# Designing a nanobody against HigA

The target is an addiction module antidote protein of the HigA family, the antitoxin partner in a bacterial toxin–antitoxin system.

Target sequence: MKTEKIPPLHPGTILYDEFLHPLKISQNQIARDLGVSPRRINEIIHGKRSVTADTALRLSLYFGNSAQFWMGLQMDFDLDTAEDNSLEKLKAEVNPSKADTPQAMSQNGETAAAC

The site combines two mostly helical stretches, Ile14 to Lys24 and Ser60 to Asp76. It includes hydrophobic Phe19, Leu23, Phe63 and Phe69, charged Glu18 and Lys24, and a loop from Gly64 to Ser66.

Starting nanobody: QVQLVESGGALVQPGGSLRLSCAASGFTDNNYFLRWYRQAPGKEREWVAGILIARDITSYEDSVEGRFTISRDDARNTVYLQMNSLKPEDTAVYYCAALIFSDFGSIYTYWGQGTQVTVSS

Computed backbone of the complex, before any changes:
């Protein structure tokens, strides 16, 4: 059985599945308590809106975890999404840099001295 | 090296009370959920109750709300589940679990070994 590709995990999925649903906190309740519109919360939960630094700080103040946790979820989502959409194209376009050129055995003492 | 150790499971009569303990060690901060689950013979493990440690927010599955209460003793790094008005359907192995929220968006889950609660005459 071949492995199915897993879609990138949006921070809103974690917000709902691990925080709001288990704690029985409604979207309207958290919107009031964060001082944001219910639409912002709804769009984040449905994957239509990114978690910004402002939102990450509000969530951190509310739940007590780090803002870096929320921003890390967004970073991973953005990178996973970009990889899914563009990685093969980027591999074709980008020339990797090299650290150095390997020195072959043709680097004899007399050749180095002639320089 | 987070470790969770449950204790306090026993045989009790219907209507009785029991307090479970989850001794927690190896945590570096309060950024985690501590959750109680239970599994009866032949059934799926089910969520019972939970606490978001950093904000002391508790919630309970409907069938136990009003009968079970989470409390904590931070000096002993222990979370308790006080179970009152116990019924035969509460018979199960009870597990505590921790969900730790790390920087960079990682979530780690740790489980205890479980403690048996039996409610029968």
């Amino acid at each position: 059985m071949k492995t199915e590709k897993i879609p990138p995990l949006h921070p809103g999925t974690i917000l709902y599945d691990e925080f709001l649903h288990p704690l029985k906190i409604s979207q309207n309740q958290i919107a009031r308590d964060l001082g944001v519109s219910p639409r912002r919360i709804n769009e984040i939960i449905h994957g239509k809106r990114s978690v910004t630094a402002d939102t990450a700080l509000r969530l951190s103040l509310y739940f007590g975890n780090s803002a870096q946790f929320w921003m890390g979820l967004q970073m991973d989502f953005d990178l996973d999404t970009a990889e899914d959409n563009s990685l093969e194209k980027l591999k074709a376009e980008v020339n990797p840099s090299k650290a150095d050129t390997p020195q072959a055995m043709s680097q004899n003492g007399e050749t180095a001295a002639a320089c | 090296q987070v470790q969770l150790v449950e204790s306090g499971g026993a045989l009790v009569q219907p209507g009785g009370s029991l307090r479970l303990s989850c001794a927690a060690s190896g945590f570096t901060d309060n950024n985690y959920f501590l959750r109680w689950y239970r599994q009866a013979p032949g059934k799926e493990r089910e969520w019972v109750a939970g606490i978001l440690i950093a904000r002391d927010i508790t919630s309970y599955e409907d069938s136990v709300e009003g009968r079970f209460t989470i409390s904590r003793d931070d000096a002993r790094n222990t979370v308790y589940l006080q179970m009152n008005s116990l019924k035969p359907e509460d018979t199960a192995v009870y597990y505590c679990a921790a969900l730790i929220f790390s920087d960079f968006g990682s979530i780690y889950t740790y489980w205890g070994q479980g403690t048996q609660v039996t409610v029968s005459s």

All structures and binding outcomes here are computed predictions, not measurements. Each mutant is compared with the parent sequence, the best design so far, and its substitutions are kept only if it ranks higher. Substituted residues belong to the nanobody, and the partners they contact belong to the target.

## Phenylalanine 33 to glutamine, alanine 54 to serine, serine 102 to aspartate

Phe33 in CDR1 packs against Glu18, Phe19 and Leu23, Ala54 in CDR2 meets Gly64, and Ser102 in CDR3 grazes Phe69. What do more polar replacements do?

Prediction: The mutant ranks higher and becomes the parent sequence. Gln33 and Ser54 hydrogen-bond to the backbones of Glu18 and Phe63 respectively, while Asp102 brushes Ser66 and Phe69. Satisfying backbone groups may outweigh the lost packing, though no substitution is tested alone.

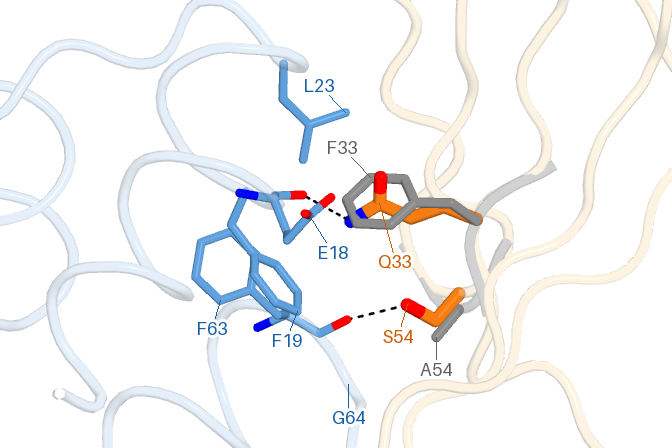
Phenylalanine 33 to glutamine and alanine 54 to serine, with old side chains gray, new ones orange, and target residues including Glu18 and Phe63 blue. These views use one predicted model apiece and draw its polar contacts as dashes; the discussion ignores those that don't recur across predictions.

## Phenylalanine 101 to asparagine, phenylalanine 104 to leucine

In CDR3, Phe101 rests against Phe19 and Phe69, while Phe104 skims Gln68, Gly72 and Asp76. What follows from replacing both rings?

Prediction: The mutant ranks much lower. Asn101 keeps Phe69 but loses Phe19, and Leu104 remains peripheral. Breaking up the aromatic cluster is the likely cost.

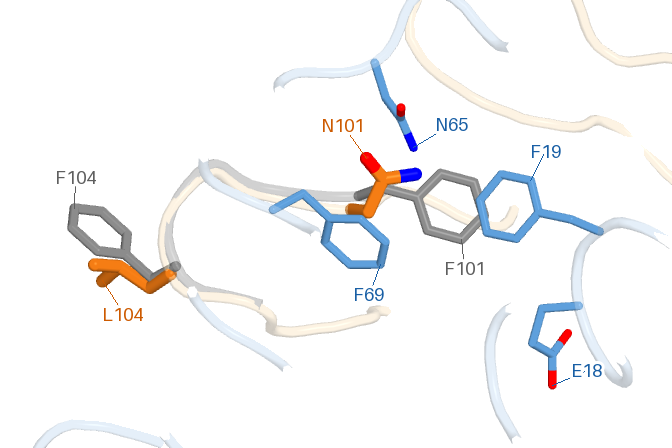
Phenylalanine 101 to asparagine and phenylalanine 104 to leucine, with target Phe19 and Phe69.

## Glutamine 33 to alanine, aspartate 102 to serine, phenylalanine 104 to tryptophan

Gln33 bonds to the Glu18 backbone, whereas Asp102 and Phe104 make only glancing contacts. How does this combination fare?

Prediction: It is expected to impair binding. Nanobody Trp104 and Gly105 gain backbone hydrogen bonds with target Gln68 and Phe69, but Ala33 loses steady contact. The gains may not repay removing Gln33 and Asp102.

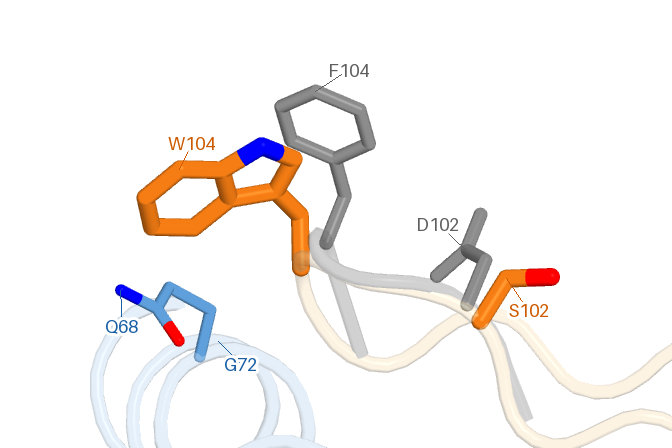
Phenylalanine 104 to tryptophan and aspartate 102 to serine, with target Gln68 and Gly72.

## Glutamine 33 to asparagine, isoleucine 57 to leucine, aspartate 103 to arginine

Gln33 bonds to Glu18, Ile57 in CDR2 packs against Leu23, and Asp103 hydrogen-bonds to Ser66. What do two conservative changes and a charge reversal bring?

Prediction: Binding is modelled as much weaker. Asn33 keeps its bond, but Leu57 only grazes Leu23, and Arg103 lies against Gln68 without bonding to Ser66. Either loss could contribute.

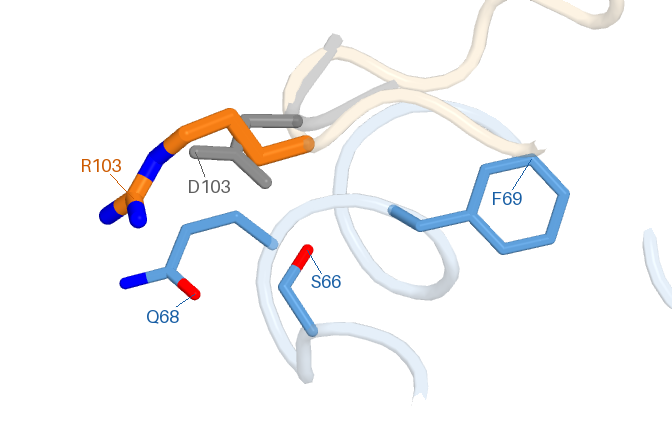
Aspartate 103 to arginine, with target Ser66 and Gln68.

## Arginine 55 to leucine, phenylalanine 101 to valine, aspartate 102 to glutamate

Arg55 in CDR2 hydrogen-bonds to the Leu61 and Tyr62 backbones, Phe101 meets Phe19 and Phe69, and Asp102 is peripheral. Where does this mutant rank?

Prediction: It ranks far lower. The nanobody shifts, and its Leu52 leaves target Phe63. Val101 still reaches both rings, but leucine cannot supply arginine's side-chain hydrogen bonds, which may hold the pose.

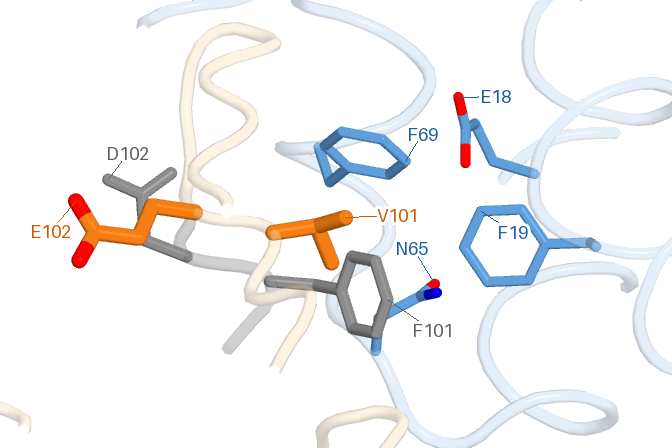
Phenylalanine 101 to valine and aspartate 102 to glutamate, with target Phe19 and Phe69.

## Asparagine 31 to aspartate, serine 54 to asparagine, glycine 105 to tryptophan

Asn31 in CDR1 touches Asn65, Ser54 bonds to Phe63, and Gly105 skims the helix around Gly72. What is the net effect?

Prediction: The mutant is expected to bind much more weakly. Trp105 packs along that helix and hydrogen-bonds to Asp76, yet Asp31 and Asn54 largely disengage. Losses around the target loop may outweigh the new packing.

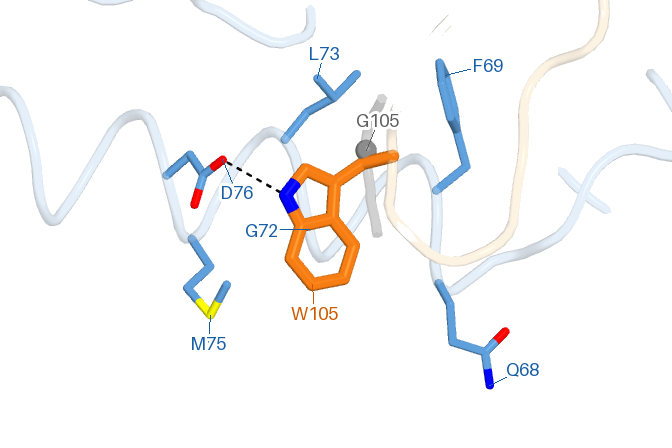
Glycine 105 to tryptophan, with target Phe69, Leu73 and Asp76.

## Arginine 55 to tyrosine, serine 59 to aspartate, phenylalanine 104 to alanine

Arg55 bonds to Leu61 and Tyr62, Ser59 in CDR2 bonds to the Pro22 backbone, and Phe104 is peripheral. How does binding respond?

Prediction: The mutant ranks far lower, with no reliable binding arrangement. Aspartate cannot donate a hydrogen bond as serine does, so both CDR2 attachments may suffer.

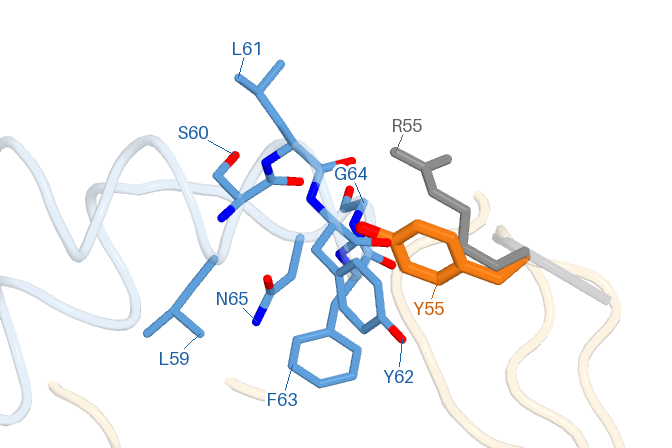
Arginine 55 to tyrosine, overlaid on the parent's pose, with target Leu61 and Tyr62.

## Serine 54 to isoleucine, aspartate 102 to asparagine

Ser54 bonds to the Phe63 backbone, and Asp102 brushes Ser66 and Phe69. What happens without the hydroxyl and the charge?

Prediction: The pair is predicted to impair binding. Ile54 packs against Gly64, and Asn102 grazes Phe69. Packing seems a poor exchange for serine's hydrogen bond, although the charge may also matter.

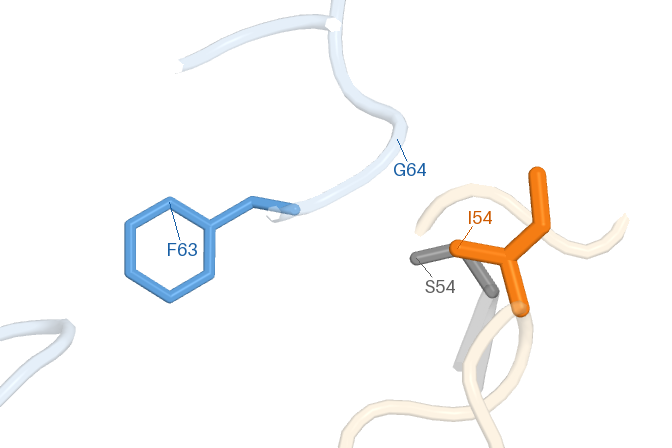
Serine 54 to isoleucine, with target Phe63 and Gly64.

## Asparagine 31 to histidine, aspartate 56 to glycine

Asn31 lies against Asn65, while Asp56 in CDR2 has no lasting partner. How does this pair compare?

Prediction: It is predicted to improve binding, and both substitutions carry forward. His31 keeps Asn65 and hydrogen-bonds to the Gly64 backbone, a plausible benefit. Gly56 makes no steady contact but could help indirectly.

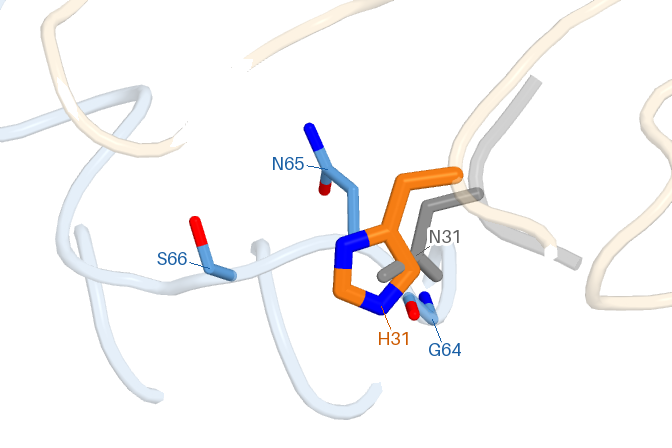
Asparagine 31 to histidine, with target Gly64 and Asn65.

## Leucine 52 to aspartate, arginine 55 to glycine, phenylalanine 101 to threonine

Leu52 in CDR2 packs against Leu23 and Phe63, Arg55 bonds to Leu61 and Tyr62, and Phe101 meets Phe19 and Phe69. What do smaller residues do?

Prediction: The mutant ranks much lower and cannot be placed with confidence. Lost packing, lost bonds and a charge facing hydrophobic residues could all contribute.

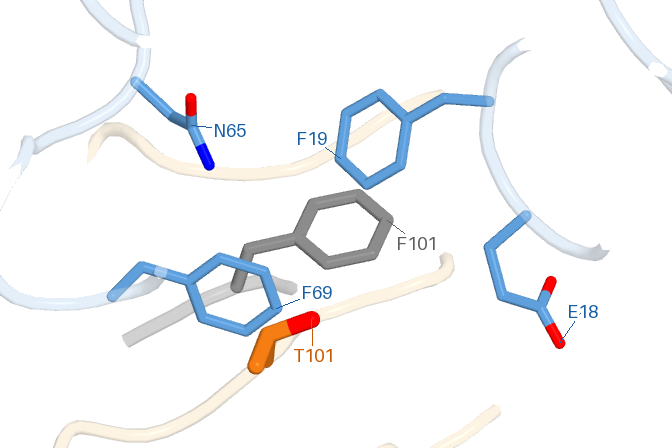
Phenylalanine 101 to threonine, overlaid on the parent's pose, with target Phe19 and Phe69.

## Asparagine 30 to glutamine, leucine 99 to lysine, aspartate 102 to isoleucine

Asn30 grazes Gly64, Leu99 grazes Glu18, and Asp102 brushes Ser66 and Phe69. What comes of altering these light contacts?

Prediction: Binding is expected to weaken. Lys99 forms a salt bridge with Glu18, while Gln30 disengages and Ile102 only skims Phe69. The bridge may not repay desolvating lysine or removing Asp102.

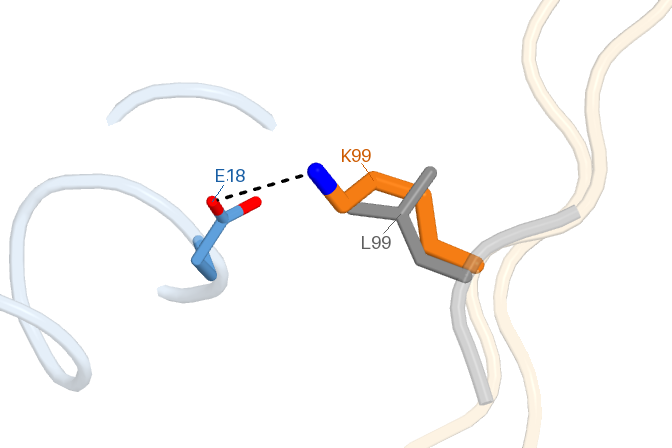
Leucine 99 to lysine, with target Glu18.

## Leucine 34 to valine, leucine 99 to alanine, isoleucine 100 to tyrosine

Leu99 grazes Glu18, while Leu34 in CDR1 and Ile100 in CDR3 lack steady target contacts. Does the ranking move?

Prediction: The mutant ranks higher and becomes the parent sequence. None of the new residues steadily touches the target, but nanobody Phe101 and Ile107 gain packing against target Glu18. CDR3 may settle differently, though the contacts leave the cause unclear.

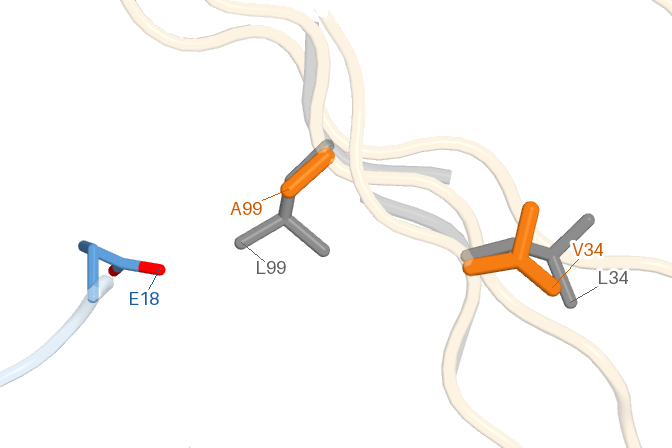
Leucine 99 to alanine and leucine 34 to valine, with target Glu18.

## Glutamine 33 to tyrosine, serine 59 to methionine, phenylalanine 104 to alanine

Gln33 and Ser59 bond to the Glu18 and Pro22 backbones and both touch Leu23, while Phe104 remains peripheral. What is the result?

Prediction: The mutant ranks far lower, and its pose is uncertain. Bulkier residues may crowd Leu23 and disrupt both bonds.

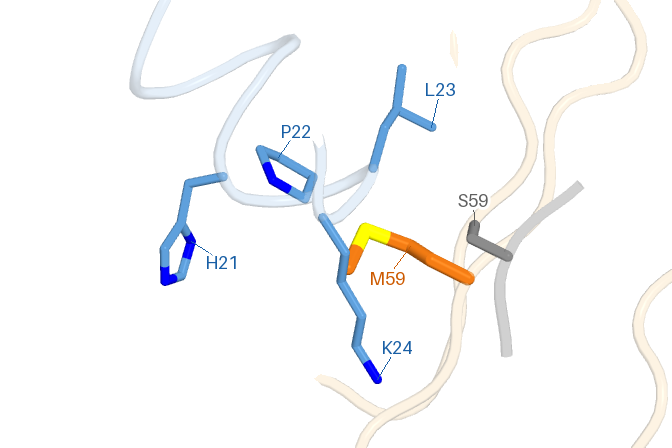
Serine 59 to methionine, with target Pro22 and Leu23.

## Serine 59 to threonine, phenylalanine 101 to serine

Ser59 bonds to Pro22, and Phe101 packs against Glu18, Phe19 and Phe69. How do these hydroxyl-bearing replacements fare?

Prediction: The mutant is predicted to bind more weakly. Thr59 preserves the bond, but Ser101 retains only Phe69, and nanobody Ile107 loses target Ile14. Reduced hydrophobic packing is the likelier cause.

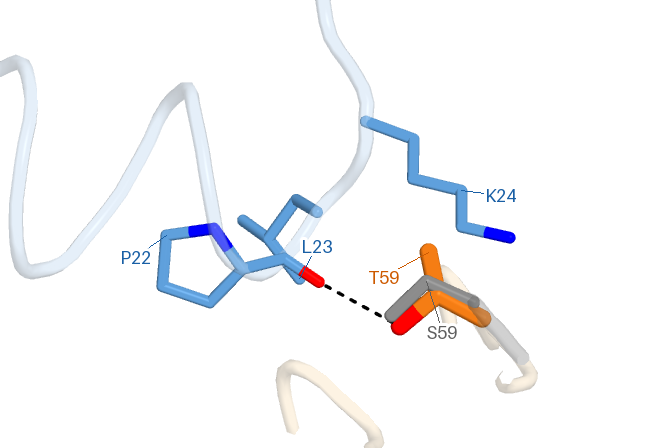
Serine 59 to threonine, with target Pro22, Leu23 and Lys24.

## Arginine 55 to aspartate, phenylalanine 101 to tryptophan, glycine 105 to methionine

Arg55 bonds to Leu61 and Tyr62, Phe101 sits in the aromatic cluster, and Gly105 skims the helix around Gly72. What do reversed charge and added bulk do?

Prediction: The mutant ranks much lower, without a dependable pose. Aspartate cannot donate hydrogen bonds to backbone carbonyls, and the larger CDR3 residues may fit poorly.

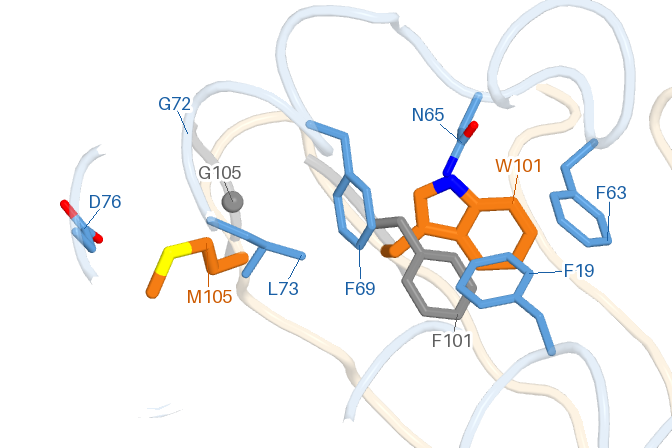
Phenylalanine 101 to tryptophan and glycine 105 to methionine, with target Phe19, Phe69 and Leu73.

## Leucine 52 to glutamate, arginine 55 to tyrosine

Both original residues touch Phe63, with Leu52 also meeting Leu23 and Arg55 bonding to nearby backbone. Where does this CDR2 pair rank?

Prediction: It ranks far lower, and no trustworthy placement emerges. A carboxylate probably suits this hydrophobic patch poorly, compounding the loss of arginine.

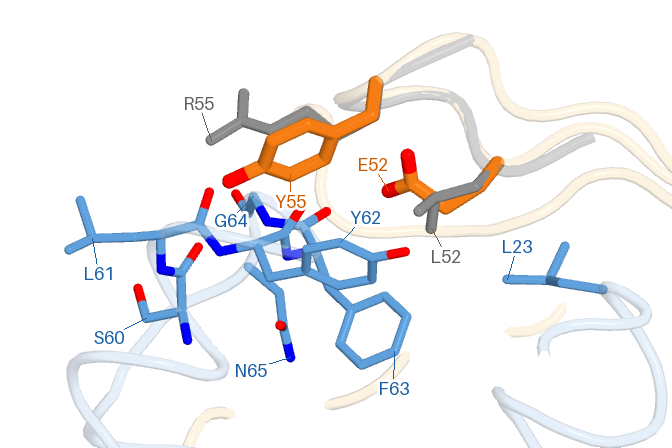
Arginine 55 to tyrosine and leucine 52 to glutamate, overlaid on the parent's pose, with target Leu23, Tyr62 and Phe63.

## Arginine 55 to tyrosine, serine 59 to isoleucine

Arg55 bonds to Leu61 and Tyr62, and Ser59 to Pro22. How do less polar side chains compare?

Prediction: They are expected to impair binding greatly. The pose is unresolved, so lost backbone hydrogen bonds are only a plausible explanation.

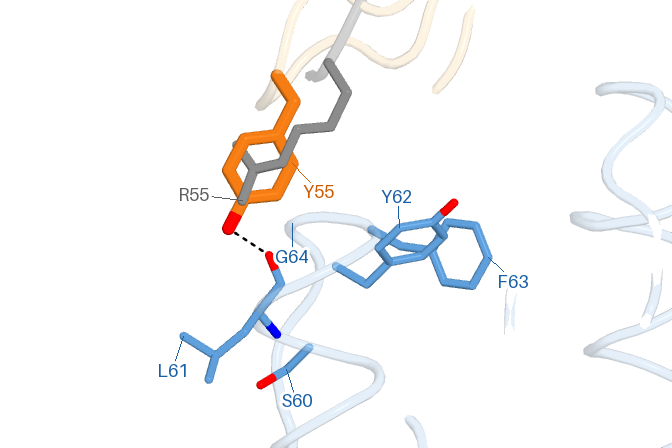
Arginine 55 to tyrosine, with target Leu61, Tyr62 and Phe63.

## Serine 54 to proline, aspartate 102 to serine

Ser54 bonds to Phe63 and touches Gly64, while Asp102 brushes Ser66 and Phe69. What effect do these substitutions have?

Prediction: The mutant ranks much lower. Pro54 loses steady contact, and Ser102 only grazes Phe69, although CDR3 gains contacts with target Gln68. Proline lacks a hydrogen-bond donor and may distort CDR2.

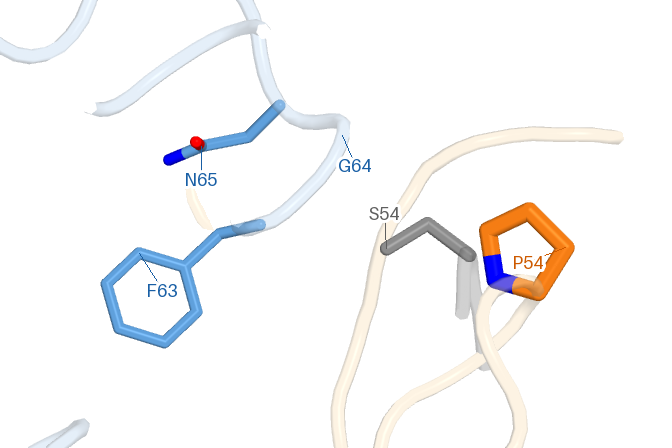
Serine 54 to proline, with target Phe63 and Gly64.

## What this target wants from a binder

The best design comes from the twelfth mutant. It carries His31, Gln33, Val34, Ser54, Gly56, Ala99, Tyr100 and Asp102, has a confidently modelled interface, and is predicted to bind much more tightly than the starting nanobody.

Final sequence: QVQLVESGGALVQPGGSLRLSCAASGFTDNHYQVRWYRQAPGKEREWVAGILISRGITSYEDSVEGRFTISRDDARNTVYLQMNSLKPEDTAVYYCAAAYFDDFGSIYTYWGQGTQVTVSS

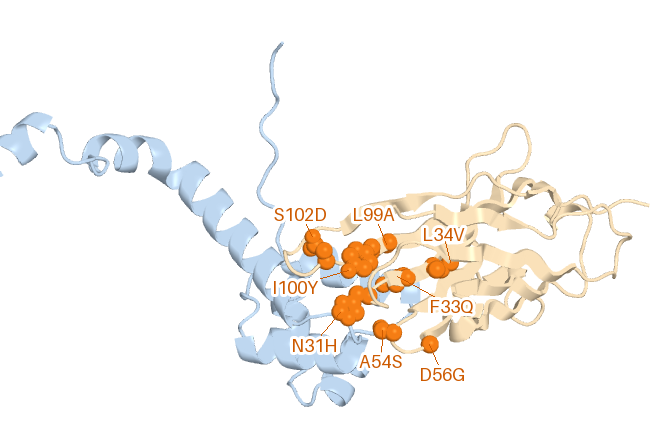
The final complex, with the target pale blue, the nanobody pale orange and side chains that differ from the start as orange spheres.

The predictions favor nanobody side chains that hydrogen-bond to target backbone: Gln33 to Glu18, Ser54 to Phe63, Arg55 to Leu61 and Tyr62, and Ser59 to Pro22. They also favor hydrophobic Leu52 against target Leu23 and Phe63, and aromatic Phe101 against target Phe19 and Phe69. His31, Asp102 and Asp103 appear suited to the target loop. Nanobody Arg35 and Asp62 form salt bridges with target Glu18 and Lys24, and Ile107 adds packing, but these three are never varied.

Because substitutions always come in groups, individual preferences remain inferences. The predictions argue against replacing Arg55 or Phe101, putting an acid at position 52, crowding positions 54 and 59, or giving up established backbone hydrogen bonds for extra contacts at the edge of the site.